Biochemist: The target is the sensor of an ECF-type sigma factor from Schleiferiaceae.

Target sequence: MAKRIVALTVLLMSVLCAGAQHDKIHQKARTRIENMRIAIITSRLDLTTEESEKFWPLYNEYRKKIDKLHQDRMELIDRKMQSDSVNALSDGEAEKVLSSILKINDEYARVQNEYYKRFQKLLGSRRALELYRSEVQFKRAIVRELREMPERRAD

Starting binder: MDLSLPEKIAAVIAAVVIIAIGKKLGKHDEKVEKADEILDEIVENSSDSQLEEIMKQLSLFLDSASD

Computed backbone of the complex, before any changes:
Amino acid sequence: MAKRIVALTVLLMSVLCAGAQHDKIHQKARTRIENMRIAIITSRLDLTTEESEKFWPLYNEYRKKIDKLHQDRMELIDRKMQSDSVNALSDGEAEKVLSSILKINDEYARVQNEYYKRFQKLLGSRRALELYRSEVQFKRAIVRELREMPERRAD
Amino acid sequence: MDLSLPEKIAAVIAAVVIIAIGKKLGKHDEKVEKADEILDEIVENSSDSQLEEIMKQLSLFLDSASD
């Protein structure tokens, strides 16, 4: 009886510790990605204090919308593809899924165009173009981070 | 084509391992170049939330492999 209670307690503690570790690692990854993006944009745009106060709320709103659209598209794909049944969909069902994906793609373009007009008005065309290019540099920085993770752990 | 998140995670781990082995052996062959292309493509087509999960899972994989 006592051995069973001790074993259950140890198991429960192990599960709780694993959950806390995953949350900590996820938060660290989120913070790293956010800091990388902020650092790249800050280094490239040379924002005044007044510009920064207007820019960051606008940019964060833009990123939320773009990230939401990407998540929505992936949710459509994952929900229909998780069954391993490639031909489980009727032609009508496949048409609806495809139409929804293409609608999301159109919305990506519309949101990007709308917000870049607003960035252009706030920052001028040259710095709006630099903001657009900063996404390429952010993606490049992410690739570098992923490559370097094994080196930091091996040596 | 869009990959599911589990597929992206698996592909990133494989690519990173191939690149790391190539660096240790001083080899930059076709496999390493292809792994680099795959990594670039996955990152380009990933949302911020997907990148968070990819980095988390790669970190967990590397921690388990270093024991």

Every structure and outcome here is predicted, and none rests on a binding measurement.

The first trial mutates binder Glu44 to Asp, in helix 2. What happens?

Structural biologist: It scores level with the starting design, which remains the reference, our running best. Both acids only graze target Lys139, so shortening the side chain changes little.

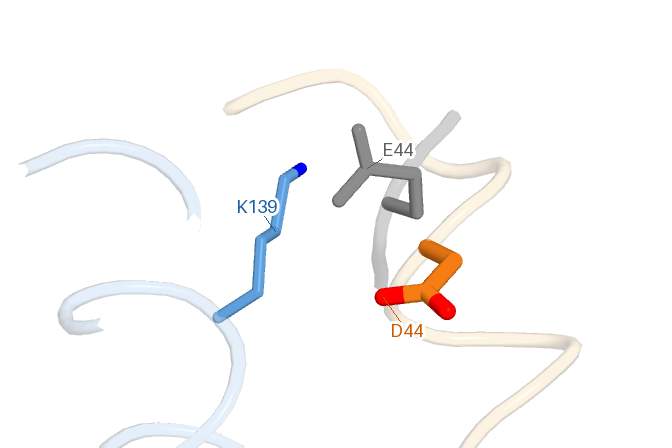
Glu44 to Asp beside target Lys139, with the old side chain gray, the new one orange and target residues blue, as in all close-ups. The close-ups each come from a single predicted structure, whose polar contacts are dashed; only those that persist from model to model count as bonds in the text.

Biochemist: What about Glu44 to Asp together with Ser59 to Gln, in helix 3?

Structural biologist: The pair scores above the reference and replaces it. Position 59 trades a hydrogen bond to target Arg153 for packing against target Ile25 and Met149, while Asp44 now forms a salt bridge with target Arg140. Since Asp44 alone made no difference, glutamine's longer reach probably matters, though the mutations may work together.

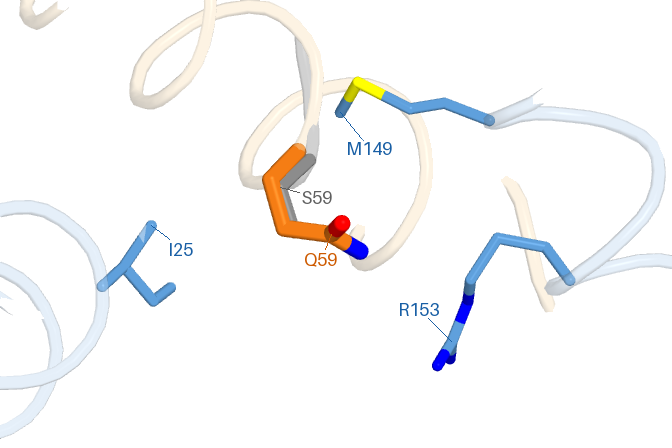
Ser59 to Gln, with target Ile25, Met149 and Arg153.

Biochemist: And Leu5 to Phe, in helix 1?

Structural biologist: The score is essentially unchanged, and the reference stays. Leucine has no stable contact here, and the larger ring only brushes target Asp78.

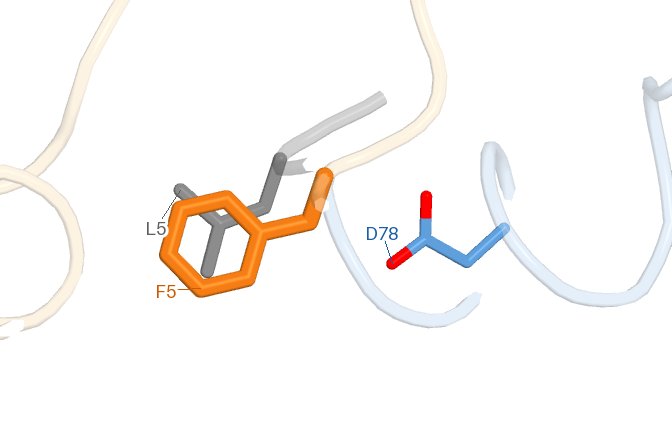
Leu5 to Phe, with target Asp78.

Biochemist: How do Glu52 to Asp and Leu60 to Glu fare, both in helix 3?

Structural biologist: Together they are far inferior by the score. Glu52 hydrogen-bonds to target His26, forms a salt bridge with target Arg30 and packs against target Ile33. The shorter aspartate keeps Ile33 but gives up His26 and Arg30, bonding to target Thr31 instead. Glu60 loses leucine's packing on target His22 and Ile25. Either loss could be responsible.

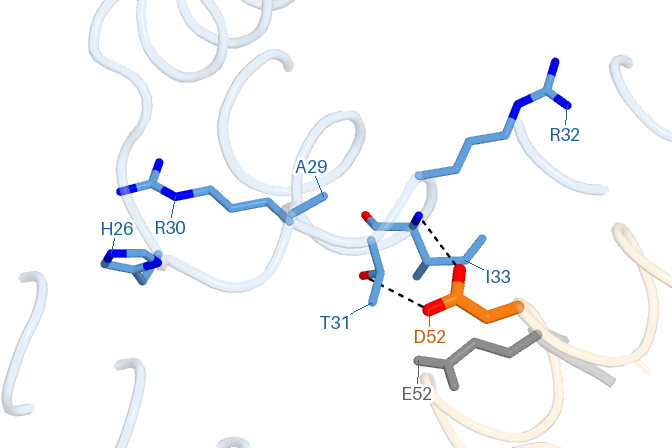
Glu52 to Asp, with target His26, Arg30, Thr31 and Ile33.

Biochemist: Does Lys56 to Arg, on the same helix, change anything?

Structural biologist: It scores below the reference. Lysine lies against target Ile25 and His26, whereas arginine finds no lasting contact, and binder Glu52 loses its bond to His26. The charge is the same, so I infer that lysine's slimmer shape fits better.

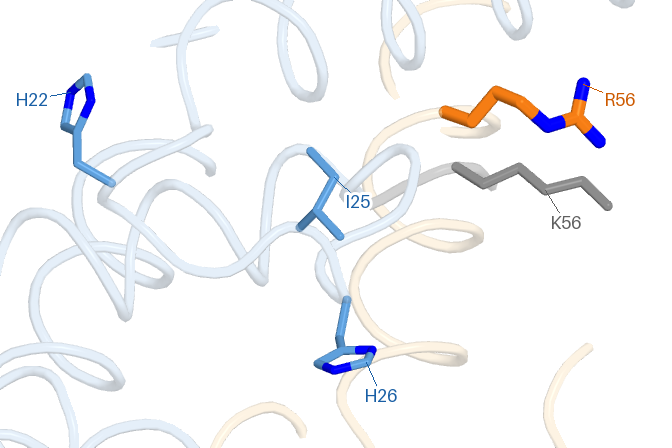
Lys56 to Arg, with target His22, Ile25 and His26.

Biochemist: What comes of Glu52 to Gly?

Structural biologist: That falls far below the reference. With no side chain, it loses the bonds to target His26 and Arg30 and hardly reaches target Ala29 and Ile33. Glycine may also destabilize the helix.

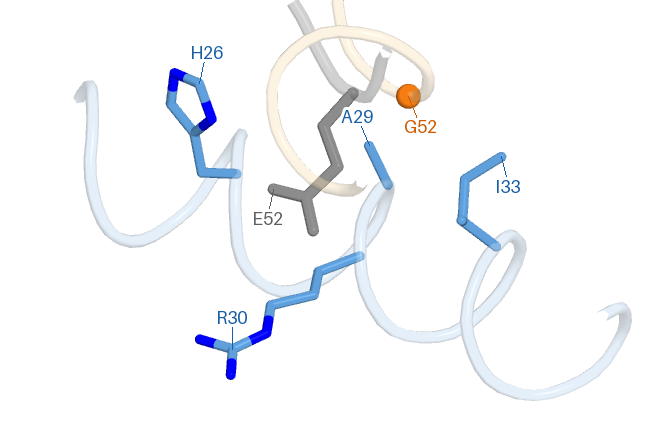
Glu52 to Gly, with target His26, Ala29, Arg30 and Ile33.

Biochemist: Next is Leu5 to Phe with Leu58 to Phe, in helices 1 and 3.

Structural biologist: By the score, this variant is far inferior. Phe5 makes no stable contact. Phe58 keeps leucine's partners, target Leu146 and Met149, and adds target Pro150, but binder Met55 loses target Ala29 and Met149. Phe5 alone was neutral on this reference, so the ring at 58 is the likely cause, perhaps by crowding its neighbors.

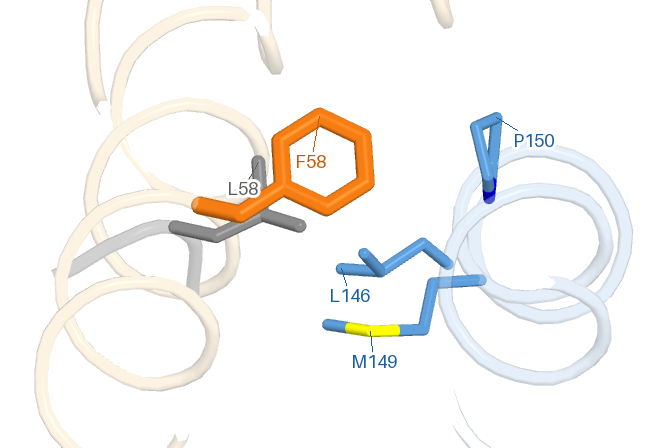
Leu58 to Phe, with target Leu146, Met149 and Pro150.

Biochemist: And Ser47 to Gly, in the loop before helix 3?

Structural biologist: It is superior by the score and becomes the reference. Serine rests against target His70, while glycine only skims His70 and target Asp67. However, binder Gln50 gains a hydrogen bond to the His70 backbone. A smaller, more flexible residue may let helix 3 settle more favorably.

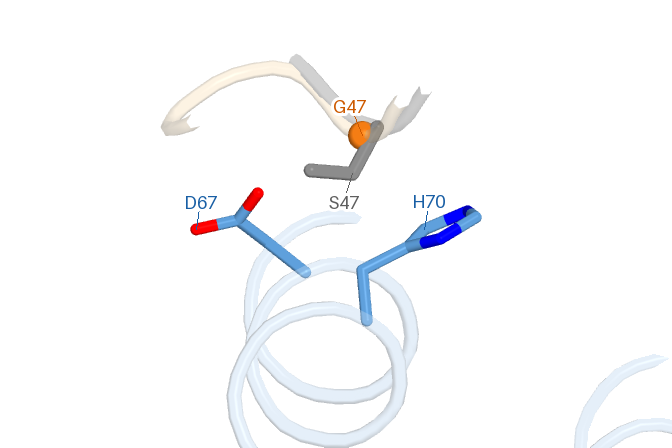
Ser47 to Gly, with target Asp67 and His70.

Biochemist: What does Ser66 to Thr do, at the end of helix 3?

Structural biologist: It ties with the reference and is not kept. Neither residue holds a contact with the target, so the added methyl group has little to act on.

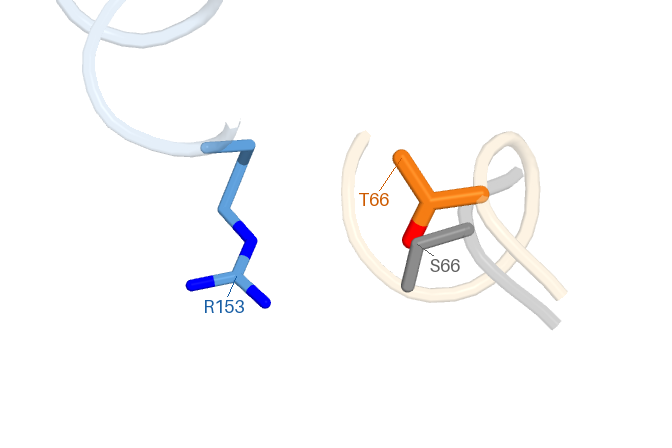
Ser66 to Thr, with target Arg153.

Biochemist: How about Glu52 to Asp by itself?

Structural biologist: It scores far below the reference. No reliable binding pose is predicted, so I cannot describe the new contacts. Aspartate keeps the charge, which suggests that glutamate's length is needed to engage target His26 and Arg30. That also fits the glycine result.

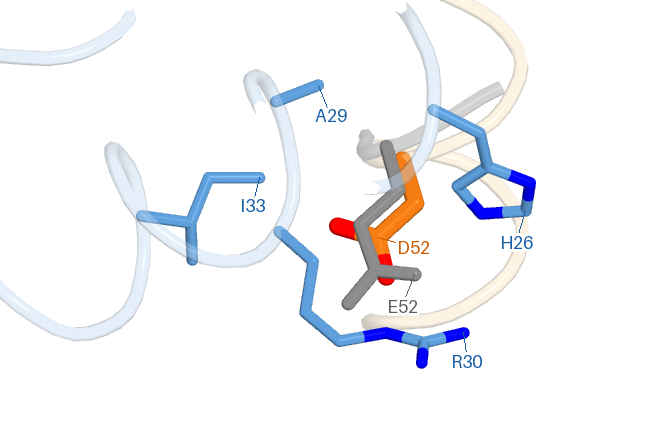
Glu52 to Asp, laid onto the earlier design's pose, with target His26, Ala29, Arg30 and Ile33.

Biochemist: And Leu5 to Phe on the current reference?

Structural biologist: This time it scores above the reference and is carried forward. With Gly47 present, Leu5 already touches target Met74. Phenylalanine keeps that packing and adds a backbone hydrogen bond with target Asp78. The same mutation was neutral earlier, so its value seems to depend on helix 1 already sitting against the target.

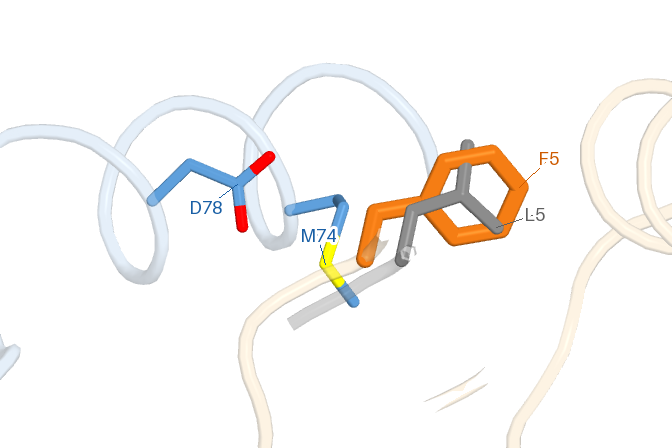
Leu5 to Phe, with target Met74 and Asp78.

Biochemist: What follows from Leu3 to Arg, in the N-terminal loop, with Leu39 to Tyr, in helix 2?

Structural biologist: The result is far inferior by the score, with no dependable pose. Leu3 lightly touches target Met74, Ile77 and Gln82, and Leu39 packs against target Val143 and Arg147. A charge beside nonpolar residues or a bulky ring at a packed site could each interfere, and this trial cannot separate them.

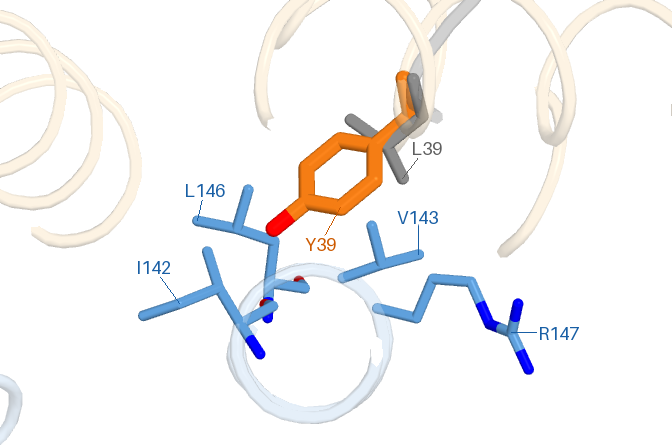
Leu39 to Tyr, laid onto the earlier design's pose, with target Ile142, Val143, Leu146 and Arg147.

Biochemist: How does Lys23 to Leu do, in helix 1?

Structural biologist: It lands far below the reference, and its placement on the target is uncertain. Lysine forms a salt bridge with target Glu151, which leucine cannot do, so that charge pair is probably important.

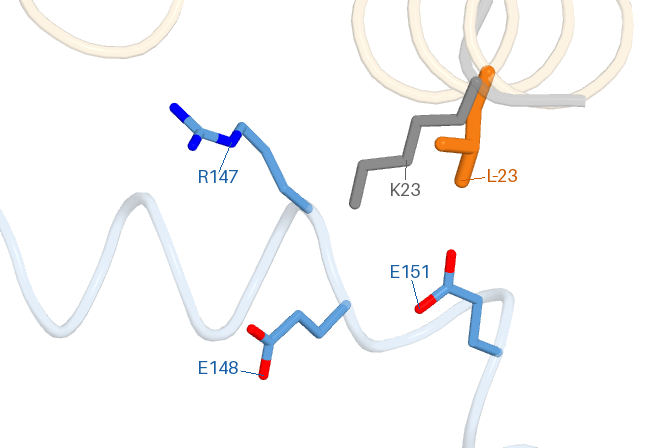
Lys23 to Leu, laid onto the earlier design's pose, with target Arg147, Glu148 and Glu151.

Biochemist: And Val12 to Met, also in helix 1?

Structural biologist: The two designs score about equally, so the reference stands. Both side chains merely graze target Leu146. Binder Leu39 and Ile54 gain packing on Leu146 while binder Met55 loses it, apparently with no net benefit.

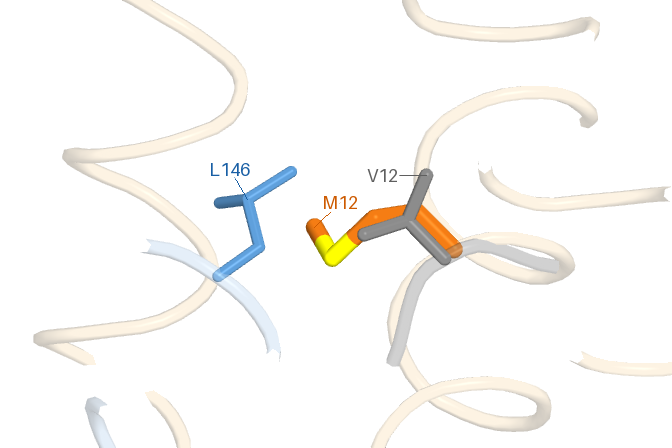
Val12 to Met, with target Leu146.

Biochemist: What about Asp40 to Glu, in helix 2?

Structural biologist: It is on a par with the reference and is not adopted. Aspartate's salt bridge to target Arg140 gives way to packing on target Val143, and binder Asp44 loses its bridge too. Those bridges may be dispensable, or the new contacts may compensate.

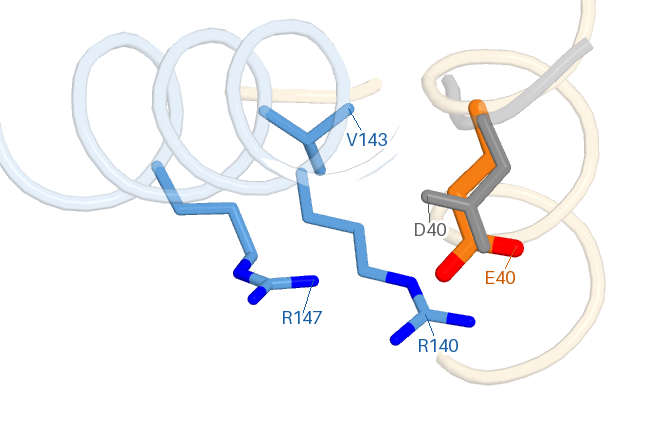
Asp40 to Glu, with target Arg140, Val143 and Arg147.

Biochemist: What happens with Gly47 to Phe, in the loop, and Leu51 to Ile, in helix 3?

Structural biologist: They score far below the reference. Phe47 presses against target His70 and Met74, where glycine made little contact. Ile51 keeps target Ile142 but exchanges target Phe138 for Ile33 and Lys139. Binder Asp48 also ends up near target Asp67, a like charge. Loop bulk or isoleucine's branching could be shifting the fit, but neither is isolated.

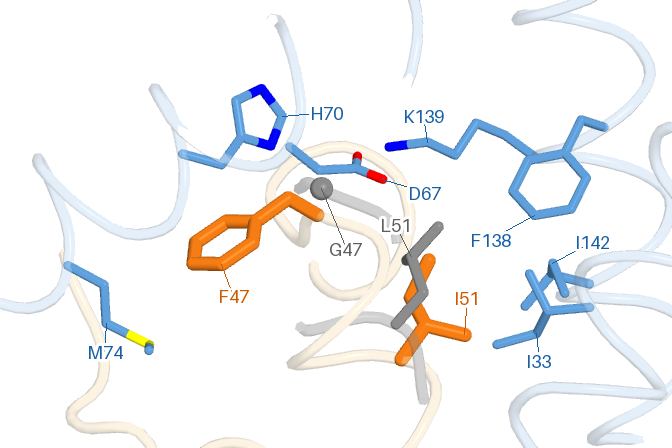
Leu51 to Ile and Gly47 to Phe, with target Ile33, Asp67, His70, Met74, Phe138, Lys139 and Ile142.

Biochemist: And Glu7 to Phe, in helix 1, with Val43 to Leu, in helix 2?

Structural biologist: That combination is far inferior by the score. Position 7 loses its faint contact with target Gln82. Leu43 keeps the backbone hydrogen bond to target Lys139 and the packing on target Ile142 and Val143, but its side chain moves from Lys139 to target Leu146. Binder Asp40 and Asp44 lose their bridges to target Arg140. The larger leucine may displace helix 2, though Phe7 could contribute.

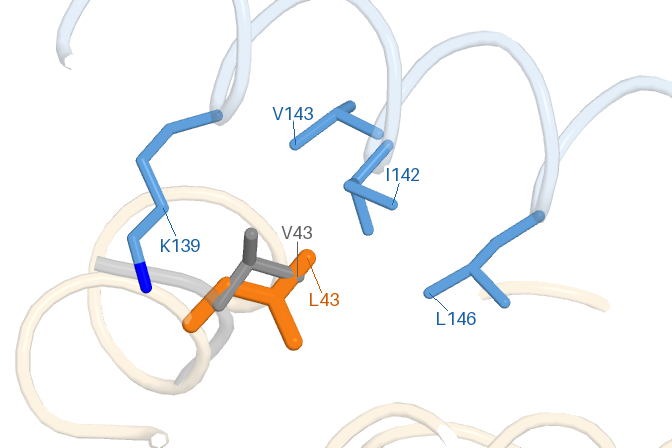
Val43 to Leu, with target Lys139, Ile142, Val143 and Leu146.

Biochemist: Which design is best overall?

Structural biologist: The one combining Leu5 to Phe, Glu44 to Asp, Ser47 to Gly and Ser59 to Gln. It scores far above the start, and its interface is predicted with confidence.

Final binder: MDLSFPEKIAAVIAAVVIIAIGKKLGKHDEKVEKADEILDEIVDNSGDSQLEEIMKQLQLFLDSASD

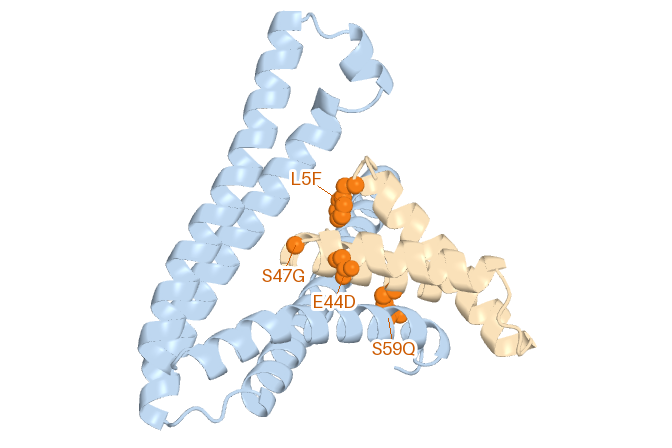
The final complex, with the target pale blue, the binder pale orange and side chains that differ from the start as orange spheres.

Biochemist: So what does this target want from a binder?

Structural biologist: The predictions favor a nonpolar core flanked by well-matched charges. Binder Leu39, Val43, Leu51, Met55 and Leu58 cover the target surface formed by Ile33, Phe138, Ile142, Val143, Leu146 and Met149. Around target Ile25, they favor binder Lys56, Gln59 and Leu60.

The strongest evidence on charges supports binder Glu52, reaching target His26 and Arg30, and binder Lys23, facing target Glu151. Binder Asp36 also pairs with target Arg147, and binder Asp48 with target Arg37 and Arg63, although neither was varied. Glycine suits binder position 47, and with it in place, phenylalanine suits position 5, against target Met74. Binder positions 12, 40, 44 and 66 tolerate the modest changes tried.

The predictions argue against shortening Glu52, removing the charge of Lys23, or replacing Lys56 with arginine. Larger or reshaped side chains at binder positions 39, 43, 47, 51 and 58 also look risky, though that evidence comes only from paired mutations.